Interviewer: The target is 50S ribosomal protein L7ae from Bacillota: MTGGRDGATIPECAQSQDPPDLAAIERCFRAARRKTVGTKQTLKAIKNESPRLVLVAEDADPQVVRPILELCRERRLAVVRVASMLELGRCCGIEVGAATASVIG

The starting design is an 86-residue minibinder: MLDKVIKLVNGPNYAAMEIIDEAGSIMFDAELIVKKASPKIAKEFEKTWDDFERDLYKINKMSKKELIKMLKDYDKKFKKILKKLQ

Backbone model:
């Protein structure tokens, strides 16, 4: 019995269970007393605070967002993936694409 | 305190998100210091930071000259607030 990986594993089983509710995210950011937009700010928030929500854009450079994702996992923080950096920026109320953002309170 | 951000704007190649992120990073660090030193001054700092963010989020609607002026005006306001900690 060889335990080889047969290339039969199909990603379909990893389908998204709940697409992000962008309207709810926008309301959350609009109501937030503290928020960050941008990778440097968001990383500081994760390290120094406990953000209630962290956003990551699916089309962002993986090398930019990987440290964010790893630290969120370690800290058990809620992460929502948004399809694009433009959509993420729009959720935060700016007309500039952003790779990550967070709501602190 | 916003000198680094102003330097980035005066440089040859800046992206809007780079300016927003750098400014926010500076404000984040400053607020941590202010909060430890004085809750009263922290409230004033947060109010000024909210105003700054609102104006900064309009970055794509500003010329380079307008952006630099806005940054210098807020730099002066923040320095005045921080001087109260001395």
């Amino acid at each position: 019995m060889t335990g080889g990986r047969d290339g039969a594993t199909i990603p379909e089983c990893a389908q998204s269970q709940d697409p992000p509710d962008l309207a709810a995210i926008e309301r959350c950011f609009r109501a937030a007393r503290r928020k960050t937009v941008g990778t440097k700010q968001t990383l500081k928030a994760i390290k120094n605070e406990s953000p209630r929500l962290v956003l990551v854009a699916e089309d962002a450079d993986p090398q930019v967002v990987r440290p964010i994702l790893e630290l969120c996992r370690e800290r058990r923080l809620a992460v929502v993936r948004v399809a694009s950096m433009l959509e993420l920026g729009r959720c935060c109320g700016i007309e500039v694409g952003a790779a990550t953002a967070s709501v602190i309170g | 305190m916003l000198d680094k951000v102003i330097k980035l704007v005066n440089g040859p190649n800046y992206a809007a998100m780079e300016i927003i992120d750098e400014a926010g990073s500076i404000m984040f660090d400053a607020e941590l210091i202010v909060k430890k030193a004085s809750p009263k001054i922290a409230k004033e700092f947060e109010k000024t930071w909210d105003d700054f963010e609102r104006d900064l989020y309009k970055i794509n609607k500003m010329s380079k000259k307008e952006l630099i002026k806005m940054l210098k005006d807020y730099d002066k306001k923040f320095k005045k607030i921080l001087k109260k900690l001395q």

How does it sit?

Designer: Binder helix 2 lies along the target helix carrying Thr39, Lys40, Gln41 and Lys44, while binder helix 3 reaches the target's strand at Lys35 and its loop at Ile94 and Glu95. Every structure and outcome here is computed by comparing predicted interfaces, and none is measured.

Interviewer: Each mutant is compared with the running best, initially this design. What do Gly24→Asn, Tyr57→Leu and Asn60→Thr do to the binder?

Designer: Together they are predicted to impair binding severely. Originally Gly24 grazes target Gln41, Tyr57 rests on target Ile94, and Asn60 hydrogen-bonds to the target's Glu95 backbone. The mutant has no reliable placement, so its contacts are unknown and no single mutation can be blamed.

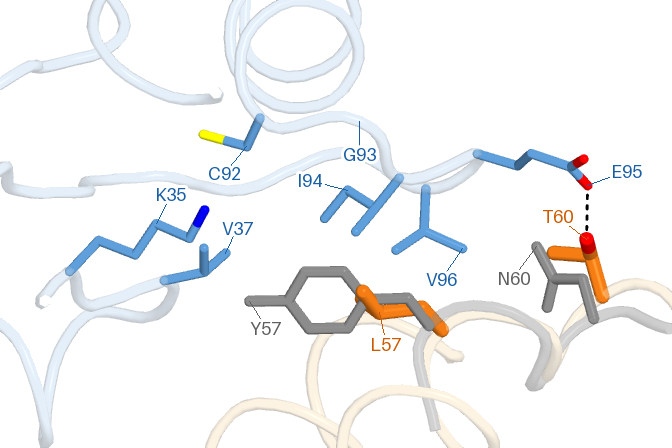
Tyr57→Leu and Asn60→Thr near target Ile94, Glu95 and Val96, with old side chains gray, new ones orange and target residues blue. Only one of the repeated predictions is pictured each time, with dashes for its possible hydrogen bonds; the text goes by what most predictions agree on, which may be fewer bonds.

Interviewer: What about Ile20→Tyr, Phe28→Trp and Glu53→Gln?

Designer: This mutant is predicted to bind far more weakly, and its position is uncertain. Ile20 makes a backbone hydrogen bond with target Gln41, Phe28 lies against target Thr36, Lys44, Ala45 and Asn48, and Glu53 pairs with target Lys35. Two bulkier side chains may crowd helix 2's binding face.

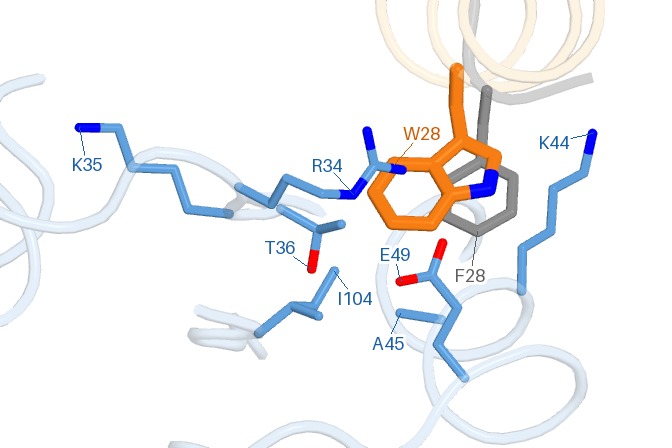
Phe28→Trp with target Thr36, Lys44 and Ala45.

Interviewer: And Ala16→Pro, Asp29→Asn and Glu31→Lys?

Designer: They are computed to be strongly unfavorable, leaving no dependable pose. Ala16 touches target Val96, while Asp29 and Glu31 form salt bridges with target Lys44 and Arg34. Removing both acids plausibly costs attraction to this basic surface, and proline may disturb helix 2.

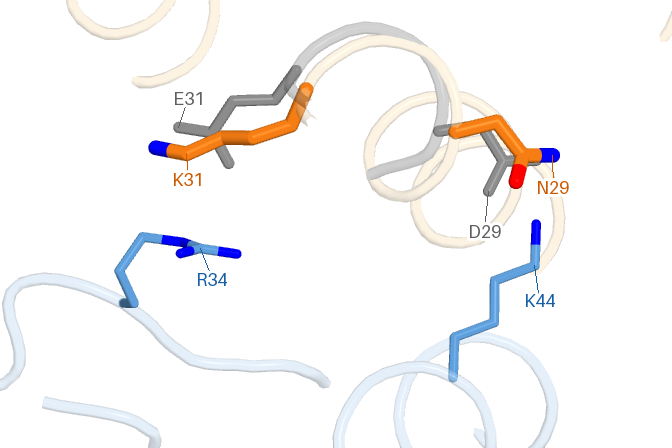
Glu31→Lys and Asp29→Asn, laid onto the earlier pose, with target Arg34 and Lys44.

Interviewer: What happens with Asp21→Pro alone?

Designer: It is predicted to impair binding drastically. Asp21 nestles against target Gly38 and Lys40 and hydrogen-bonds to the backbone of target Thr39, Lys40 and Gln41. Exposed amide groups at the start of a helix suit a small carboxylate. Proline cannot supply that cap, which probably explains why no convincing complex emerges.

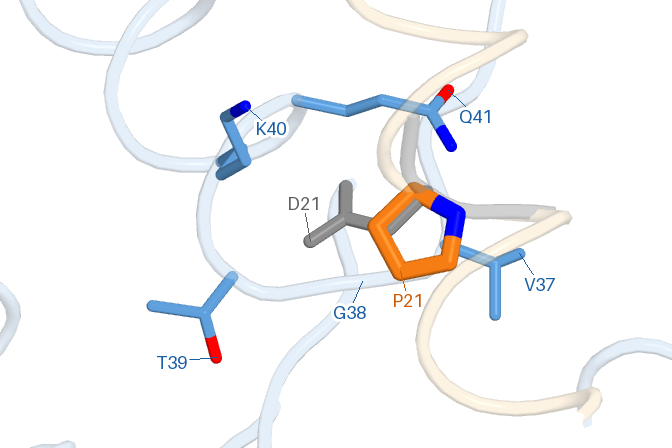
Asp21→Pro, laid onto the earlier pose, with target Gly38, Thr39, Lys40 and Gln41.

Interviewer: How about Glu22→Gln, Ser25→Lys and Phe28→Leu?

Designer: Much weaker binding is predicted, with no trustworthy arrangement. Glu22 forms a salt bridge with target Lys40, and Ser25 hydrogen-bonds to target Lys44. Removing an acid and adding a lysine beside those lysines may be costly, though the smaller side chain at 28 could also contribute.

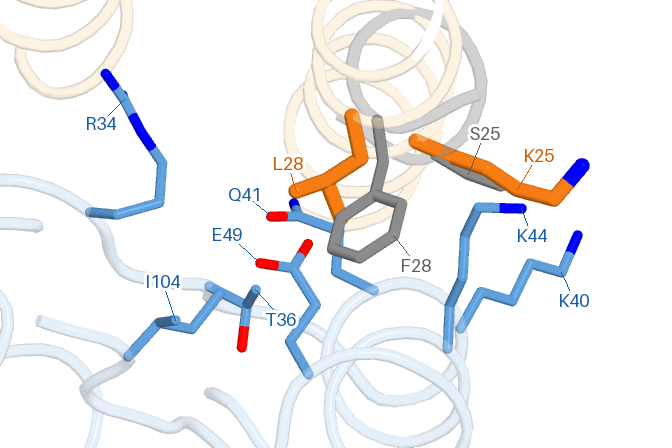
Phe28→Leu and Ser25→Lys with target Thr36, Lys40, Gln41 and Lys44.

Interviewer: Take Asp21→Lys, Gly24→Thr, Ser25→Asp and Phe28→Trp.

Designer: That set is computed to be highly unfavorable, and the binder finds no settled position. Lysine puts a positive charge where Asp21 accepts the target's backbone hydrogen bonds. That is a plausible cause, but three other changes on the same face prevent a firm assignment.

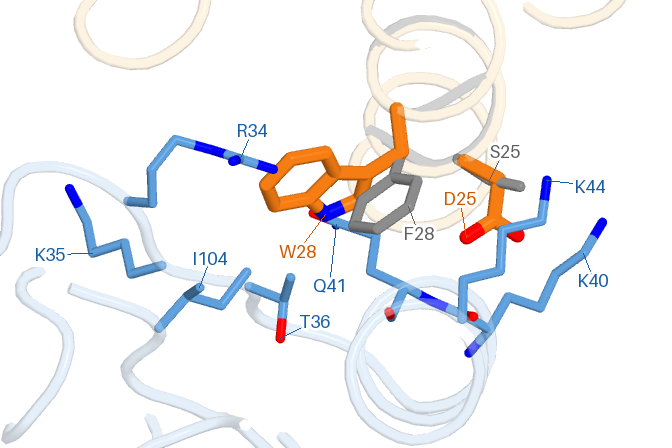
Phe28→Trp and Ser25→Asp, laid onto the earlier pose, with target Thr36, Lys40, Gln41 and Lys44.

Interviewer: What of Phe28→Asp, Tyr57→Arg, Ile59→Ala and Asn60→Ser?

Designer: The mutant is predicted to bind much more weakly, and cannot be placed reliably. Charged groups replace both aromatic rings, one against the target's Thr36 and Ala45, the other against its Ile94. Lost nonpolar packing is a reasonable guess, although the changes at 59 and 60 come with it.

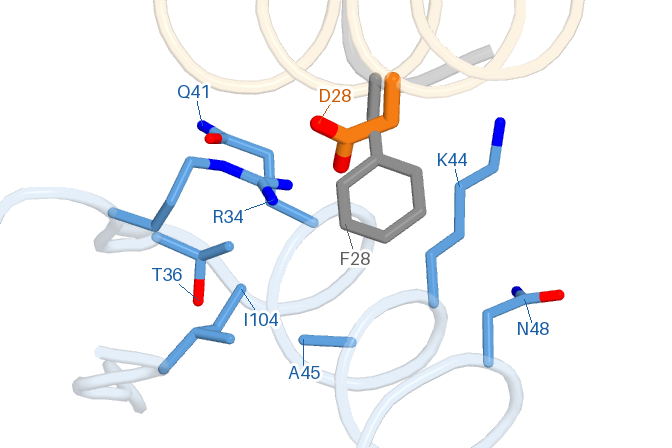
Phe28→Asp, laid onto the earlier pose, with target Thr36, Lys44, Ala45 and Asn48.

Interviewer: And Ile59→Pro by itself?

Designer: It is predicted to impair binding. Either residue only brushes target Val96, and binder Phe28 even gains contact with target Glu49, so the contacts don't explain the decline. Proline may strain helix 3, since it cannot donate a backbone hydrogen bond.

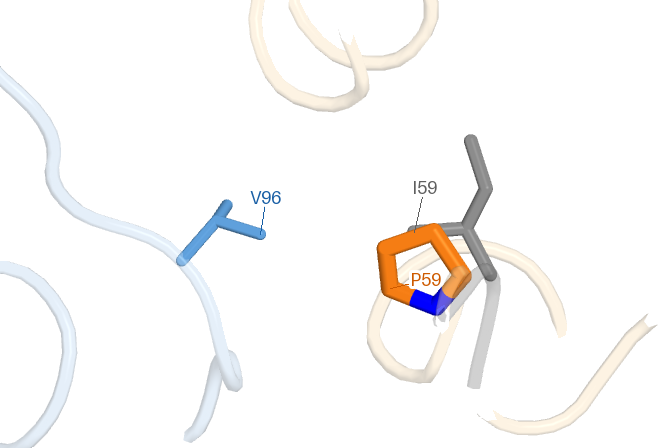
Ile59→Pro beside target Val96.

Interviewer: What do Phe28→Glu, Asp29→Glu and Leu32→Val give?

Designer: A heavily unfavorable computed result, with no credible pose. Glu29 keeps the charge that pairs with target Lys44, and Leu32 only skims target Asn48 and Glu49. I suspect the acid replacing Phe28's broad nonpolar contact, but it isn't isolated.

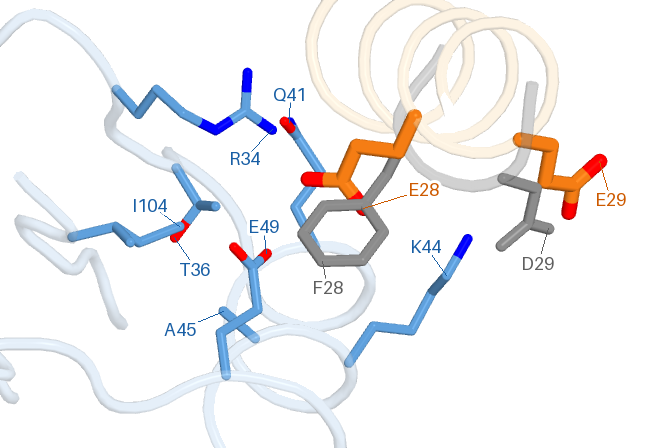
Phe28→Glu and Asp29→Glu with target Thr36, Lys44, Ala45 and Glu49.

Interviewer: What about Asp21→Tyr alone?

Designer: Binding is predicted to be far weaker, and the placement becomes unreliable. Tyrosine is bulky and neutral, a poor substitute for a carboxylate tucked against the backbone of target Thr39 to Gln41. As it suits a helix better than proline does, the shared problem is probably the missing cap.

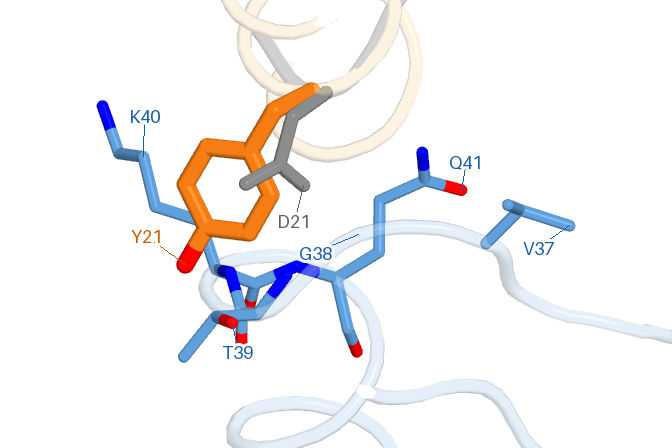
Asp21→Tyr, laid onto the earlier pose, with target Gly38, Thr39, Lys40 and Gln41.

Interviewer: And Glu46→Arg?

Designer: It is predicted to improve binding, and becomes the running best. Glu46, in helix 3, has no consistent target contact, whereas Arg46 lies against target Arg34. Binder Ser25 also gains packing with target Lys40. Arginines can stack despite their like charges, so the added contact may outweigh the repulsion.

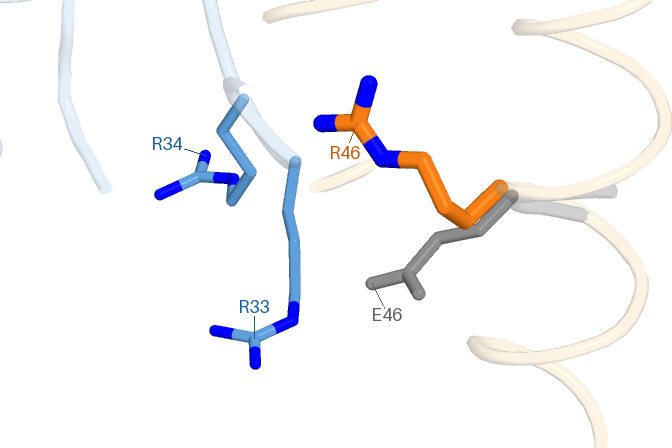
Glu46→Arg with target Arg33 and Arg34.

Interviewer: With Arg46 in place, what do Gly24→Glu, Leu32→Lys and Tyr57→Arg do?

Designer: They are predicted to impair binding greatly, leaving the complex unresolved. Glutamate may lack room where Gly24 passes target Gln41, lysine adds charge at Leu32's marginal contact, and arginine replaces the ring on target Ile94. Their shares cannot be separated.

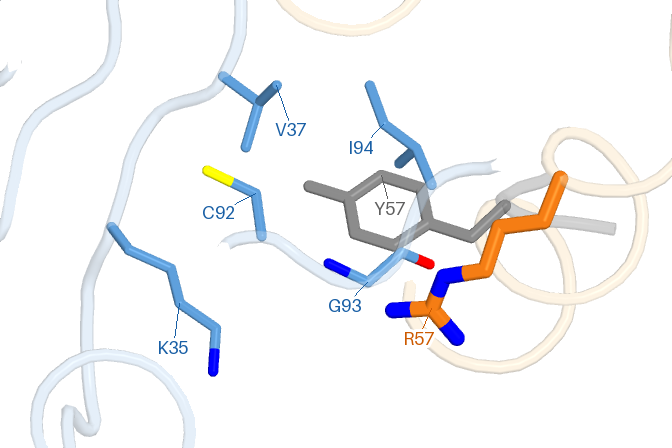
Tyr57→Arg with target Lys35, Val37 and Ile94.

Interviewer: How about Phe28→Met, Asp50→Glu and Asn60→Ala?

Designer: This mutant is predicted to bind more tightly, and takes over as the running best. Met28 keeps contact with target Thr36, Lys44 and Ala45, trading target Asn48 and Glu49 for Gln41. Glu50 just reaches target Arg33, where Asp50 had no stable contact. Ala60 packs against target Glu95 in place of Asn60's hydrogen bond.

Elsewhere, binder Arg46 gains a hydrogen bond to the target's Arg33 backbone, and binder Lys35 no longer sits close to target Arg34, though binder Asp29 loses packing with target Lys44. Flexible methionine may fit better than a ring, but the credit belongs to the set.

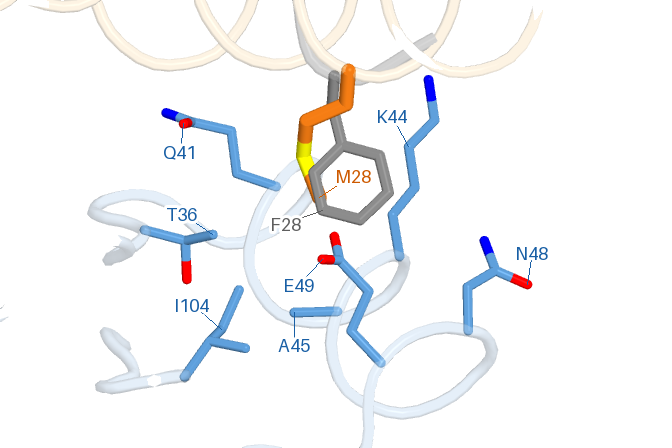
Phe28→Met with target Thr36, Gln41, Lys44, Ala45 and Asn48.

Interviewer: What does Lys61→Arg do on that background?

Designer: It is predicted to leave binding about the same, so it isn't kept. Lys61 hardly reaches target Glu95, while Arg61 forms a salt bridge with it. However, binder Ala60 loses its packing on that same glutamate, and the two effects may cancel.

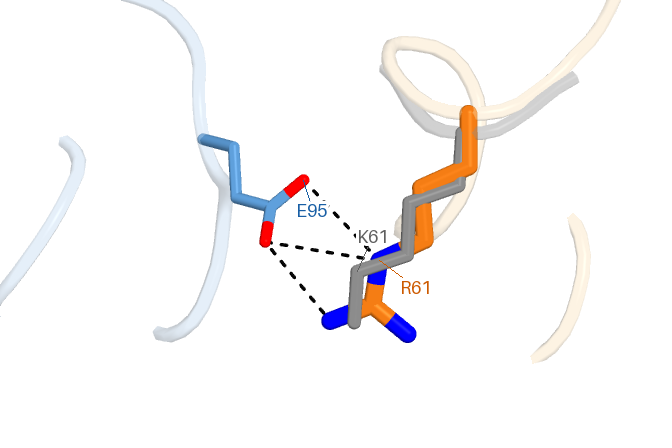
Lys61→Arg beside target Glu95.

Interviewer: And Glu53→Gln alone?

Designer: It is computed to be roughly neutral, and the running best stands. The salt bridge with target Lys35 gives way to a hydrogen bond with that residue's backbone, while binder Arg46 loses its bond to target Arg33. The charge at 53 appears dispensable when another polar contact replaces it.

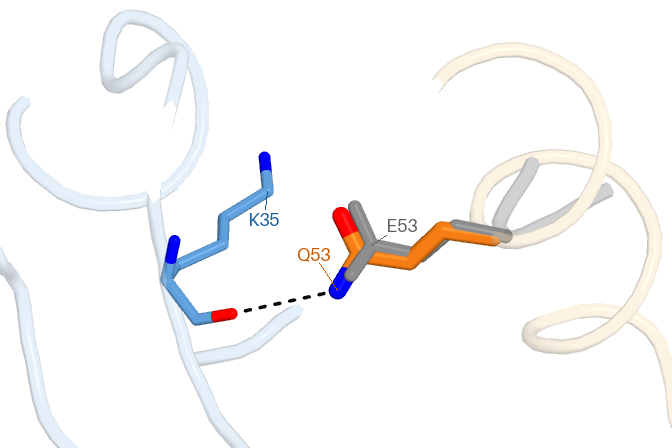
Glu53→Gln beside target Lys35.

Interviewer: What about Asp21→Ile, Ser25→Tyr and Tyr57→Leu?

Designer: Far weaker binding is predicted, without a dependable pose. Isoleucine cannot cap the target helix, which may be enough, given the single mutations at 21. The mutant also enlarges Ser25 beside target Lys44 and shrinks Tyr57, which by now spans target Lys35, Val37 and Ile94.

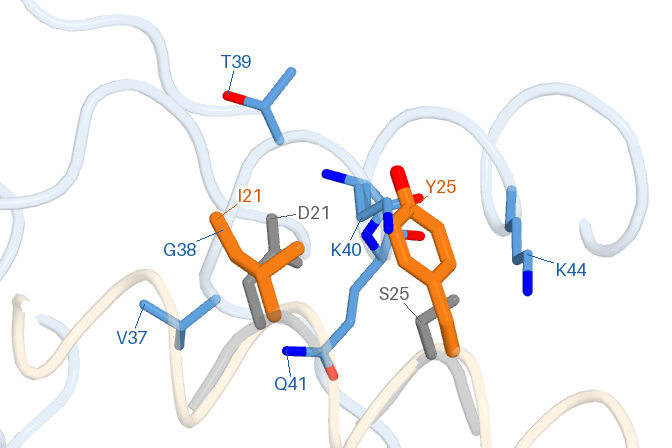
Asp21→Ile and Ser25→Tyr, laid onto the earlier pose, with target Thr39, Lys40, Gln41 and Lys44.

Interviewer: Consider Met17→Ile, Ile20→Met, Asp21→Tyr and Tyr57→Met.

Designer: These are computed to be very unfavorable, and no clear binding position remains. Met17 normally rests on target Val37 and Ala98, where branched isoleucine might fit differently. But Asp21→Tyr alone already brings a large predicted loss, so this says little about the other three.

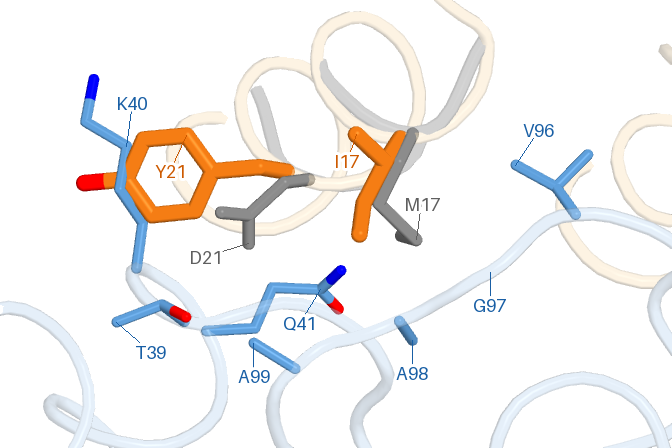
Asp21→Tyr and Met17→Ile, laid onto the earlier pose, with target Thr39, Lys40, Gln41, Val96 and Ala98.

Interviewer: And Ile19→Val, Trp49→Phe, Glu53→Gln and Asp73→Lys?

Designer: Together they are predicted to improve binding, and all enter the running best. Positions 19 and 73 make no lasting target contact before or after, and Phe49 drops Trp49's faint touch on target Arg34. Gln53 again bonds to the target's Lys35 backbone, and binder Arg46 again loses its bond to target Arg33.

Meanwhile, binder Asp21 gains a hydrogen bond to target Gln41, Glu50 packs against target Arg33, and Tyr57 reaches target Phe29. Since Glu53→Gln alone is neutral, the others probably contribute, perhaps by subtly reseating the helices.

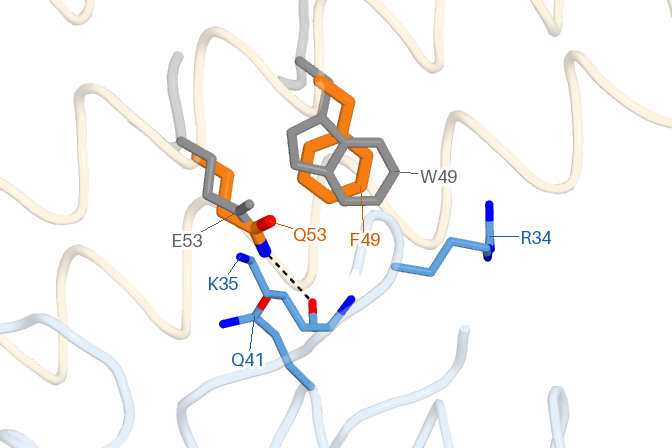
Glu53→Gln and Trp49→Phe with target Arg34, Lys35 and Gln41.

Interviewer: What do Gly24→Glu, Met28→Phe and Glu50→Lys do?

Designer: They are predicted to impair binding sharply, with no reliable pose, and are not kept. Lys50 puts a like charge where Glu50 forms a salt bridge with target Arg33, and Glu24 may crowd target Gln41. Phenylalanine at 28 is compatible with earlier modelled complexes, making it a less likely culprit.

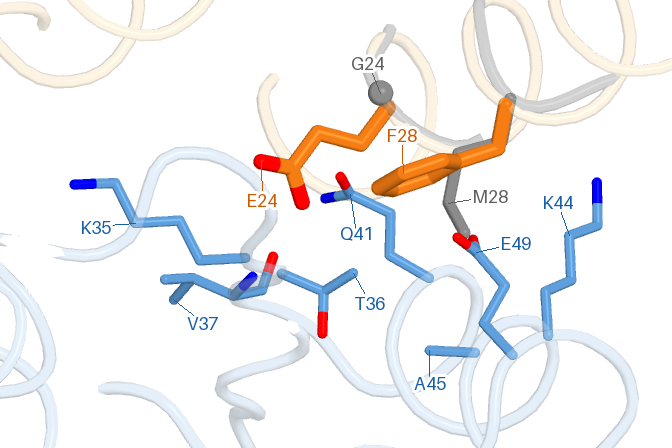
Met28→Phe and Gly24→Glu, laid onto the earlier pose, with target Thr36, Gln41, Lys44 and Ala45.

Interviewer: Which design comes out best overall?

Designer: The one carrying Ile19→Val, Phe28→Met, Glu46→Arg, Trp49→Phe, Asp50→Glu, Glu53→Gln, Asn60→Ala and Asp73→Lys. It is predicted to bind far more tightly than the start, with a confidently modelled interface.

Its sequence is: MLDKVIKLVNGPNYAAMEVIDEAGSIMMDAELIVKKASPKIAKEFRKTFEDFQRDLYKIAKMSKKELIKMLKKYDKKFKKILKKLQ

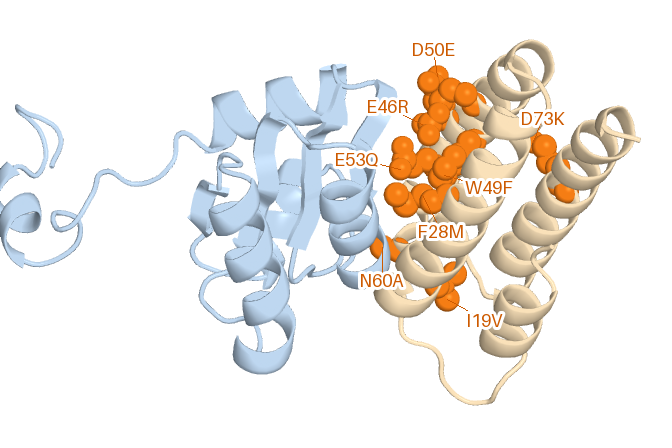
The whole final complex, with the target pale blue, the binder pale orange and side chains that differ from the start as orange spheres.

Interviewer: So what does this target want from a binder?

Designer: Most clearly, the predictions favor aspartate at binder position 21, capping the target helix at Thr39 to Gln41. The best design surrounds it with acids at 22, 29, 31 and 50, facing target Lys40, Lys44, Arg34 and Arg33, and keeps the small Gly24 and Ser25. Its nonpolar packing comes from Ala16 and Met17 around target Val96, Met28 against target Thr36 and Ala45, and Tyr57 on target Phe29, Val37 and Ile94. Evidence for these supporting positions comes from contacts and combined mutations, so it is less firm.

At the edge, the predictions favor arginine at 46 against target Arg34, and accept glutamate or glutamine at 53 and lysine or arginine at 61. They argue against replacing Asp21 or putting proline in the binding helices and, more tentatively, against enlarging 24 or 25, placing charges at 28 or 57, or reversing the acids that face the target's basic residues.